Biochemist: How does an antibody grip a largely helical surface where arginines and acidic residues lie among hydrophobic side chains? It has to cover the greasy parts without stranding a charge away from water. That is the problem posed by this site on a bacterial IS4 family transposase.

The target is: MSSPPPTSHSALARFLLTVALIGSRQLQRQCQRIQRDIDALSDEALLAWVQRSPTWSLRRWLTVAELIKRGHRWRDIHPRQ

The starting antibody Fv is: VH: QVQLQESGPGLVKPSETLSLTCTVSGFLYIDLEIHWVRQAPGKGLEWLGVIDYGGSPNYNTPFTSRLTISVDTSKNQFSLKLSSVTAADTAVYYCAREVRLALEHWGQGTLVTVSS VL: EIVLTQSPDFQSVTPKEKVTITCRASQSVQTIVHWYQQKPDQSPKLLIKHATELMSGIPSRFSGSGSGTDFTLTINSLEAEDAATYYCQQTFGLPDTFGQGTKLEIK

The two are predicted to dock like this:
Amino acid sequence: MSSPPPTSHSALARFLLTVALIGSRQLQRQCQRIQRDIDALSDEALLAWVQRSPTWSLRRWLTVAELIKRGHRWRDIHPRQ
Amino acid sequence: QVQLQESGPGLVKPSETLSLTCTVSGFLYIDLEIHWVRQAPGKGLEWLGVIDYGGSPNYNTPFTSRLTISVDTSKNQFSLKLSSVTAADTAVYYCAREVRLALEHWGQGTLVTVSS
Amino acid sequence: EIVLTQSPDFQSVTPKEKVTITCRASQSVQTIVHWYQQKPDQSPKLLIKHATELMSGIPSRFSGSGSGTDFTLTINSLEAEDAATYYCQQTFGLPDTFGQGTKLEIK
């Protein structure tokens, strides 16, 4: 068993297991809910939220995608990574 | 409707490890994030850390050497372990669920007393 | 670390009067401040999120304002049931922090 690179590898495995246990209709519904939450937040709130999220969470990647769509650069979103 | 319940021993001896569990029930959220907050008797709220289903915690700085927050996704259980406890760690411990940066749902809290 | 300082620490208030509690951050947290009410032997309860957004089920006498470093919770006509301790919290930057609390009592 490899040690997680920091906790990123274990986090990804746990995320994929969660997705596998949830049906595709439920996954779509949760992605839509997460996206609605993201749409309701200001750029400043989304940036704060990204810093709190684990590297491999679905919410973090959807939030990063929204920030890029709003014109932020990758470097400005993840300055410490 | 999400429901949270903390559990664990009410009494812990000094220098030992405090161990708590937060059981989450109700609705499964793929982006569930659980925070731990404590409150010493008669004192204010103190943020300890946060974790999600991905298992990647963030800790408050003074606790980075003593605090472990983890998750068991098969049981929907979040755990807190605080090592080398002293009387200063006597507090009510809360778990809470974050929604859009705010703590909307709180457990009832569990008192942990550190005493010989 | 971002320090939140509440004022006052304690206030004894006559019913029906207006109450103002302030929260000052040691650096800008933009609008990412939340207010909680805690009654004795109870868990905190979220009242206002993101400085101004009143939570569902919270009476309209509660309101919040502010941005940057200065935030205010207002209770326009105090009721007896509002006797509690109030905390501000910032989640703009890790670690999350709470103010020291403001205890309101009824005269």
């Amino acid at each position: 068993m490899s040690s997680p690179p920091p906790t990123s590898h274990s986090a990804l495995a746990r995320f994929l297991l969660t997705v596998a246990l949830i049906g595709s209709r439920q996954l779509q519904r949760q992605c839509q809910r997460i996206q609605r939450d993201i749409d309701a937040l200001s750029d400043e709130a989304l940036l704060a939220w990204v810093q709190r999220s684990p590297t491999w969470s679905l919410r973090r990647w959807l939030t990063v995608a929204e920030l890029i769509k709003r014109g932020h650069r990758w470097r400005d979103i993840h300055p410490r990574q | 409707q999400v429901q949270l319940q903390e559990s664990g021993p009410g009494l812990v001896k000094p220098s030992e490890t405090l161990s708590l569990t937060c059981t989450v029930s109700g609705f499964l959220y793929i982006d569930l994030e659980i925070h731990w907050v404590r409150q010493a008797p008669g004192k204010g709220l103190e943020w300890l850390g946060v974790i999600d289903y991905g298992g990647s915690p963030n800790y408050n700085t003074p606790f980075t050497s003593r605090l472990t927050i983890s998750v068991d996704t098969s049981k929907n259980q979040f755990s807190l372990k605080l090592s080398s406890v002293t009387a200063a760690d006597t507090a009510v411990y809360y778990c809470a669920r974050e929604v859009r940066l705010a703590l909307e749902h709180w457990g009832q809290g569990t008192l942990v007393t550190v005493s010989s | 670390e971002i320090v939140l300082t509440q004022s006052p620490d304690f206030q004894s208030v006559t019913p029906k009067e207006k109450v103002t509690i302030t929260c000052r951050a040691s650096q800008s947290v933009q609008t990412i401040v939340h207010w909680y009410q805690q009654k004795p032997d109870q868990s905190p309860k979220l009242l206002i999120k993101h400085a101004t957004e009143l939570m569902s089920g919270i009476p309209s006498r509660f309101s919040g304002s502010g941005s940057g470093t200065d935030f205010t919770l207002t209770i326009n006509s105090l009721e007896a049931e509002d006797a509690a301790t109030y905390y501000c919290q910032q989640t703009f930057g890790l670690p999350d922090t709470f103010g020291q609390g403001t205890k309101l009592e009824i005269k």

Structural biologist: Every structure and outcome here is computed by a prediction model, and none is measured. H: and L: mark the binder's heavy and light chains, and residues without a prefix belong to the target. Numbering runs sequentially along each chain, without an antibody scheme. Each candidate is compared with the baseline, the best design up to that point.

Biochemist: Would H:E98->Y together with L:T91->W leave the Fv binding any differently?

Structural biologist: Yes, more weakly, by prediction. In CDR-H3, H:E98 makes a salt bridge with target R52 and a hydrogen bond to W49, while L:T91 in CDR-L3 grazes A48 and R52. The candidate cannot be placed reliably. Lost charge pairing or added bulk could be responsible, but the replacements can't be judged separately.

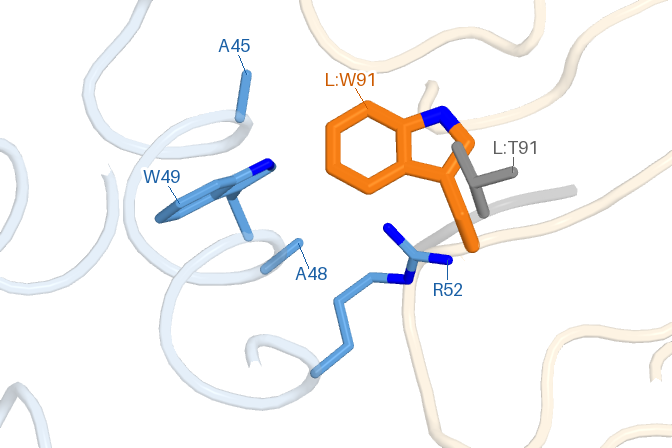
The L:T91->W replacement, with the old side chain gray, the new one orange, and target A45, A48, W49 and R52 blue. Here and below, any dashes link polar atoms that lie close in one sampled model; the description keeps to bonds found in a majority of the models.

Biochemist: Up, down or flat: how does L:Q30->G affect binding?

Structural biologist: Up, in the model, so this becomes the baseline. The CDR-L1 glutamine rests against target E44, which glycine hardly reaches. Hydrogen bonds from L:T31 to E44 and H:H35 to R52 disappear, but H:F27 gains contact with Q26 and Q30, and H:V71 with R14. Removing the side chain may let the heavy chain settle better.

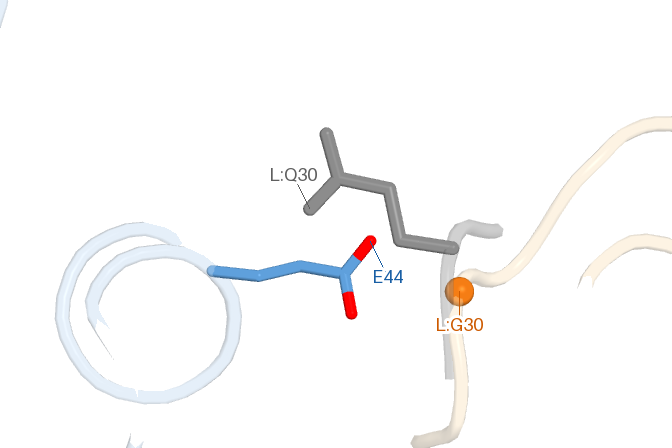
L:Q30->G beside target E44.

Biochemist: Does L:G93->T weaken binding?

Structural biologist: No, predicted binding looks unaffected. Neither residue keeps a steady hold on the target from this CDR-L3 position. The hydrogen bond from L:T31 to E44 returns without evident benefit, and the baseline stays.

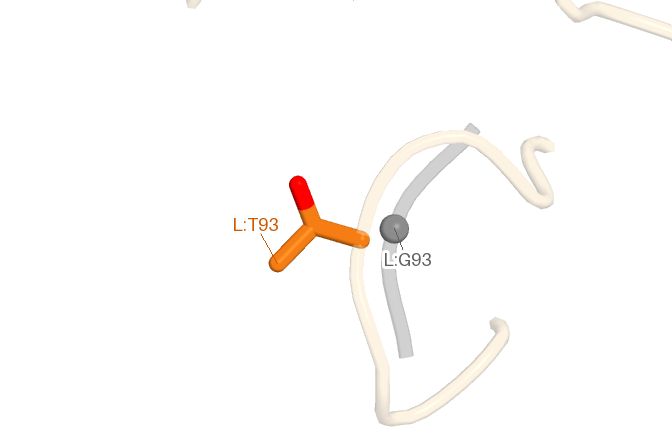
L:G93->T, with no target residue near enough to draw.

Biochemist: True or false: H:D52->S would favor binding over the baseline.

Structural biologist: False; computed binding is about the same. The CDR-H2 aspartate lies against target P54, and the smaller serine only brushes it. H:D31 gains contact with R59, while contacts with R14, L17 and E44 are lost elsewhere. The changes may offset one another, and the candidate is set aside.

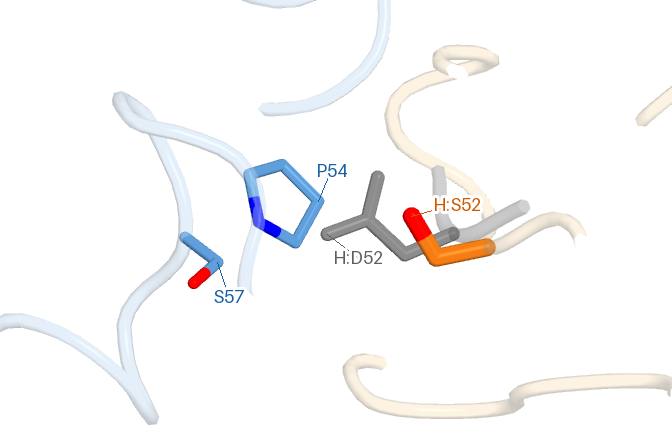
H:D52->S near target P54 and S57.

Biochemist: Could H:D31->N tighten the Fv's hold?

Structural biologist: No, it is predicted to reduce binding sharply. This CDR-H1 aspartate forms a salt bridge with target R33 and touches I34, though it also sits near the like-charged D37. Asparagine is similar in size but neutral, and leaves no dependable pose. I infer that the attraction is worth more than relief from the repulsion.

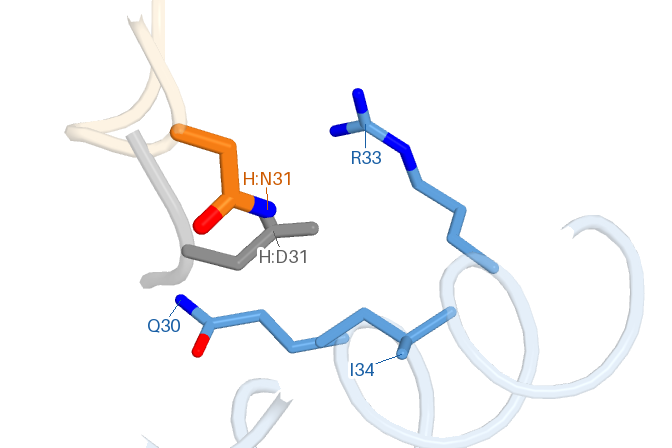
H:D31->N with target Q30, R33 and I34.

Biochemist: Does H:L101->F combined with L:G93->T give better affinity than the baseline has?

Structural biologist: Yes, better predicted affinity, and both are carried forward. In CDR-H3, phenylalanine meets target A45, W49 and R52, as leucine does, while L:T93 has no lasting contact. H:R100 gains packing against W49 and L:F92 against A48, although H:E98 loses its hydrogen bond to W49. Since L:G93->T alone is neutral, the phenylalanine probably drives the gain, perhaps because a broad ring suits tryptophan and arginine neighbors.

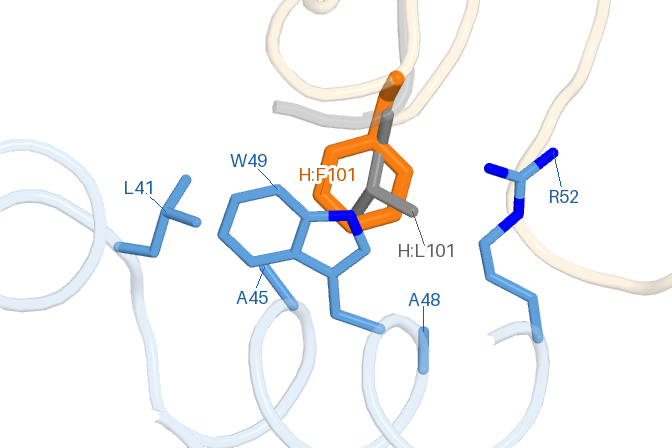
H:L101->F among target L41, A45, A48, W49 and R52.

Biochemist: Would H:R100->L make the Fv bind any differently?

Structural biologist: Yes, far more weakly, in the prediction. This CDR-H3 arginine lies against target D37 and W49 and forms a salt bridge with D37. Leucine touches both, plus I38 and L41, but cannot pair with the charge. The Fv moves, and H:D31 loses its salt bridge to R33, so the damage may come largely from that rearrangement.

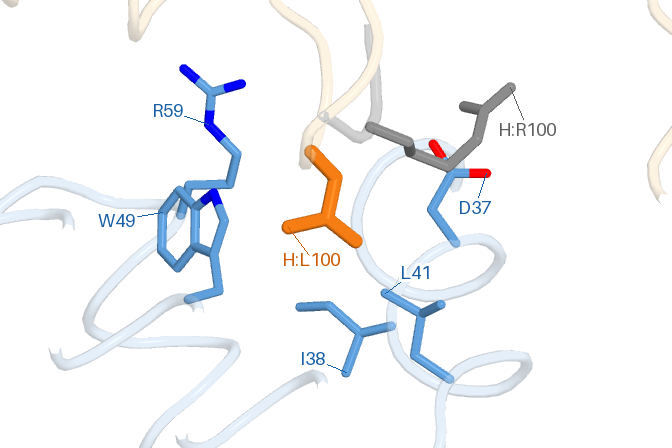
H:R100->L with target D37, I38, L41, W49 and R59.

Biochemist: And H:R100->I: up, down or flat?

Structural biologist: Flat, as modelled, so the baseline keeps arginine. Isoleucine contacts target D37, W49 and R59 without the charge pair. Again the Fv moves and H:D31 leaves R33, but here it finds a salt bridge with R59. That may compensate, and it suggests that arginine is not strictly required.

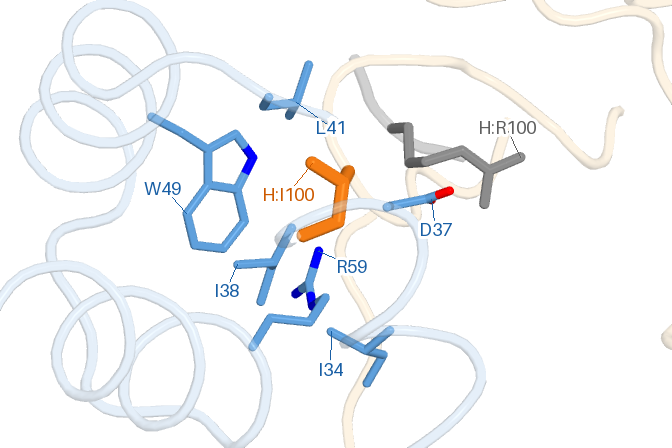
H:R100->I with target I34, D37, I38, L41, W49 and R59.

Biochemist: On the present baseline, does H:D31->N weaken binding?

Structural biologist: Yes, the model says it does. Asparagine gives up target R33 and I34 and leans on R59 instead. In the shifted pose H:F101 gains L41 and A48, but H:F27 and H:L28 lose their hold on Q30. Losses in both backgrounds point to the value of a negative charge here.

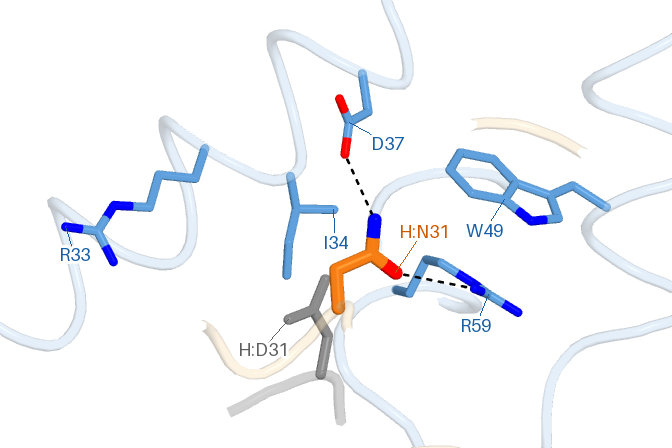
H:D31->N with target R33, I34, D37, W49 and R59.

Biochemist: True or false: H:Y53->P would favor binding.

Structural biologist: False; it is expected to disfavor binding greatly. The CDR-H2 tyrosine rests on target T18, and with proline no convincing pose emerges. Proline removes the aromatic ring and the backbone NH while restricting the loop, so either lost packing or altered loop shape could explain it.

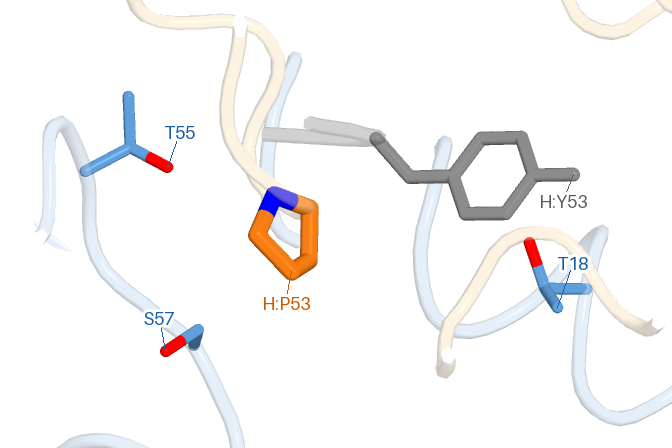
H:Y53->P laid onto the baseline's pose, near target T18, T55 and S57.

Biochemist: Could H:Y29->S boost binding?

Structural biologist: No, the prediction is reduced binding. This CDR-H1 tyrosine only skims target Q30 and R33, whereas serine hydrogen-bonds to R33. But the pose changes, H:F27 leaves Q26 and Q30, and the backbone hydrogen bond from H:L28 to Q30 is lost. The tyrosine may help position its loop, a role the new bond apparently doesn't replace.

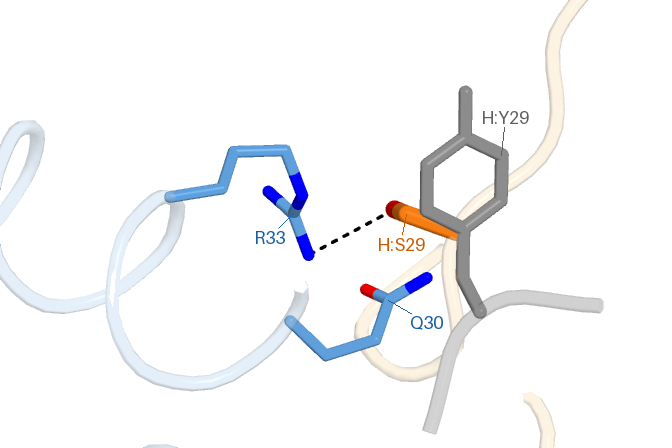
H:Y29->S beside target Q30 and R33.

Biochemist: Does L:F92->E give the Fv better affinity?

Structural biologist: No, much poorer computed affinity. The CDR-L3 phenylalanine covers target E44 and A48, and the glutamate candidate has no trustworthy placement. Swapping a nonpolar ring for a carboxylate beside E44 plausibly adds repulsion as it removes packing.

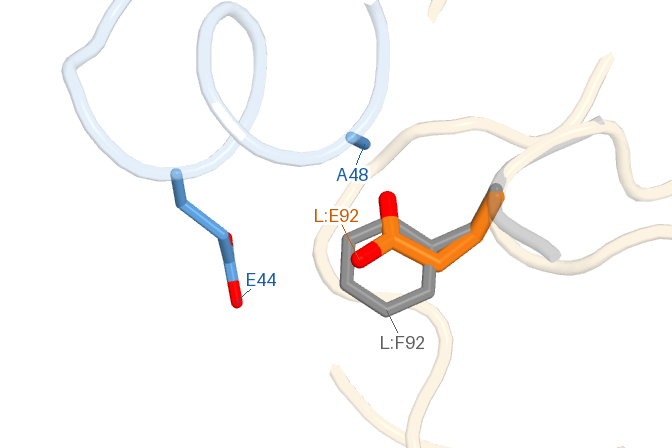
L:F92->E laid onto the baseline's pose, beside target E44 and A48.

Biochemist: Would H:D52->S make any difference now that the baseline carries H:F101 and L:T93?

Structural biologist: Yes, it is predicted to bind more strongly, and it is kept. Serine preserves the contact with target P54 and adds a backbone hydrogen bond to R14, as does H:Y53. H:I30 also reaches V19 and L27. A small neutral residue may let CDR-H2 sit closer. The same replacement is flat on the earlier baseline, so its value seems to depend on the rest of the interface.

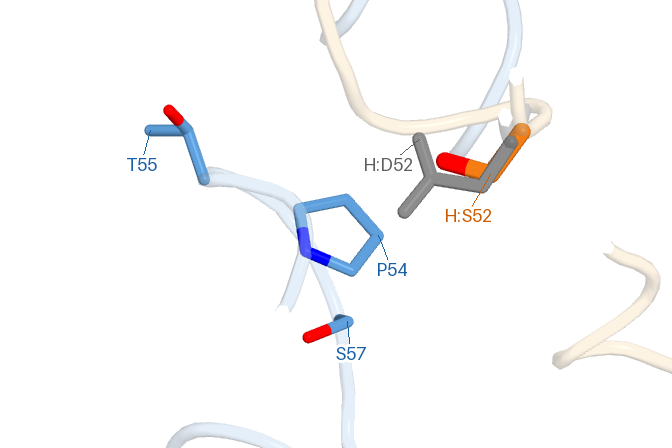
H:D52->S with target P54, T55 and S57.

Biochemist: Up, down or flat for H:I30->W?

Structural biologist: Far down, by prediction. This CDR-H1 isoleucine nestles among target F15, T18, V19, I22, L27, Q30 and L58, with a backbone hydrogen bond to Q30. Tryptophan retains only packing against L27 and Q30, and H:F27 and H:L28 lose contacts as the Fv shifts. The pocket is probably too small for an indole.

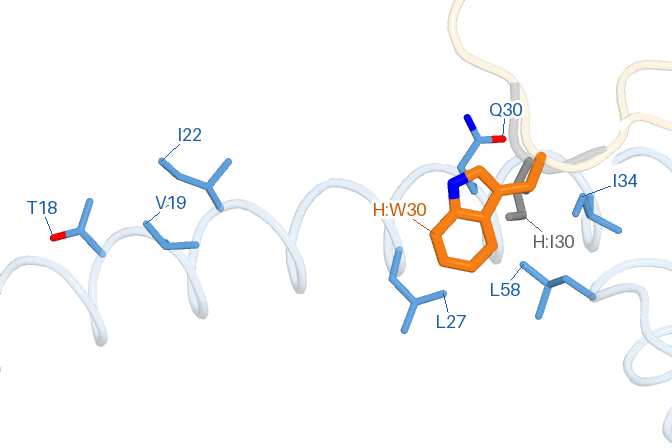
H:I30->W among target T18, V19, I22, L27, Q30, I34 and L58.

Biochemist: Does H:F101->I weaken binding?

Structural biologist: Yes, greatly, in the model. Phenylalanine now spans target L41, A45, W49 and R52. Isoleucine keeps W49 and R52 but trades the others for A48. Elsewhere, H:S52 loses its bond to R14, and like charges approach, H:D31 near D37 and H:R97 near R33. With leucine also appearing less suitable, the flat ring seems to matter beyond simple hydrophobicity.

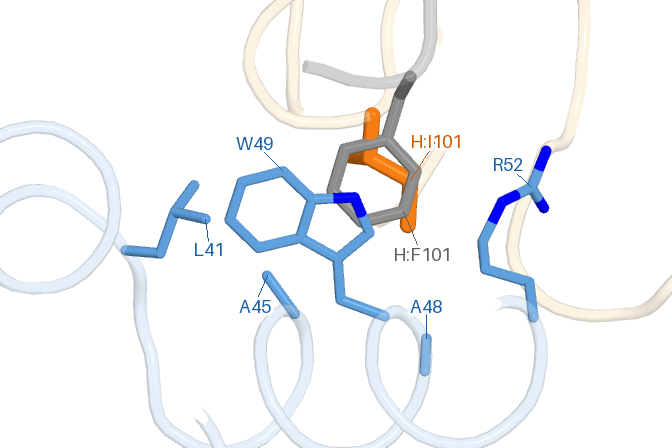
H:F101->I among target L41, A45, A48, W49 and R52.

Biochemist: True or false: relative to the baseline, H:R100->H would favor binding.

Structural biologist: False; predicted binding is far weaker. Histidine, shorter and mostly neutral, replaces the salt bridge to target D37 with a hydrogen bond and leaves W49 for R33 and I34. The Fv shifts, and H:D31 exchanges its R33 salt bridge for contacts with S57 and L58. As with leucine, poor compensation for those lost charge pairs may be the cause.

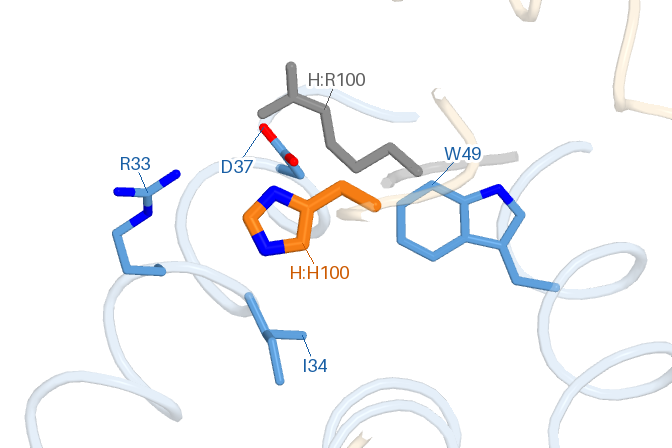
H:R100->H with target R33, I34, D37 and W49.

Biochemist: Which design comes out best overall?

Structural biologist: The one carrying L:Q30->G, L:G93->T, H:L101->F and H:D52->S. It is predicted to bind far better than the start, and its interface is modelled with confidence.

Its sequence is: VH: QVQLQESGPGLVKPSETLSLTCTVSGFLYIDLEIHWVRQAPGKGLEWLGVISYGGSPNYNTPFTSRLTISVDTSKNQFSLKLSSVTAADTAVYYCAREVRFALEHWGQGTLVTVSS VL: EIVLTQSPDFQSVTPKEKVTITCRASQSVGTIVHWYQQKPDQSPKLLIKHATELMSGIPSRFSGSGSGTDFTLTINSLEAEDAATYYCQQTFTLPDTFGQGTKLEIK

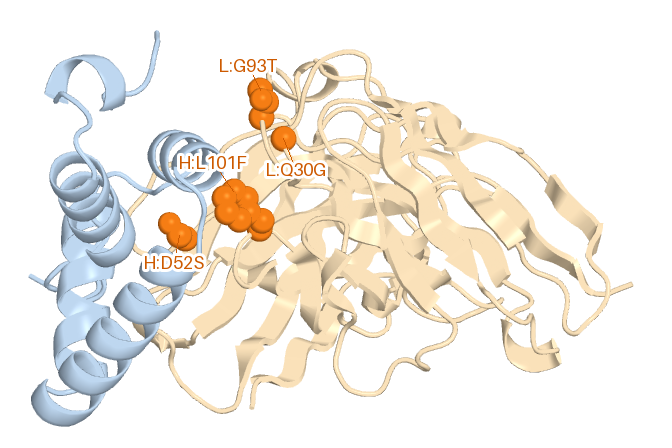
The whole final complex, with the target pale blue, the binder pale orange, and side chains that differ from the start as orange spheres.

Biochemist: So what does this target want from a binder?

Structural biologist: The predictions favor nonpolar side chains matched in shape to their sites: isoleucine at H:30 in the pocket around target V19, I22 and L27, and phenylalanine both at H:101 against W49 and R52 and at L:92 over E44 and A48. Around these they favor complementary charges, pairing H:D31 with R33, H:R100 with D37, H:E33 with R59, and H:E98 and L:D96 with R52, though the pairs with R59 and R52 are never tested alone. Small residues suit L:30 and, in the final background, H:52, where the CDR-H2 backbone meets R14.

They disfavor a bulky ring at H:30, an aliphatic residue at H:101, an acid at L:92, a neutral amide at H:31, proline for H:Y53 and serine for H:Y29. At H:100, isoleucine is tolerated, while leucine and histidine are costly. Above all, they favor keeping CDR-H1 seated against target Q30 and R33, since no candidate that shifts the pose and loosens that hold comes out ahead, whatever contacts it gains.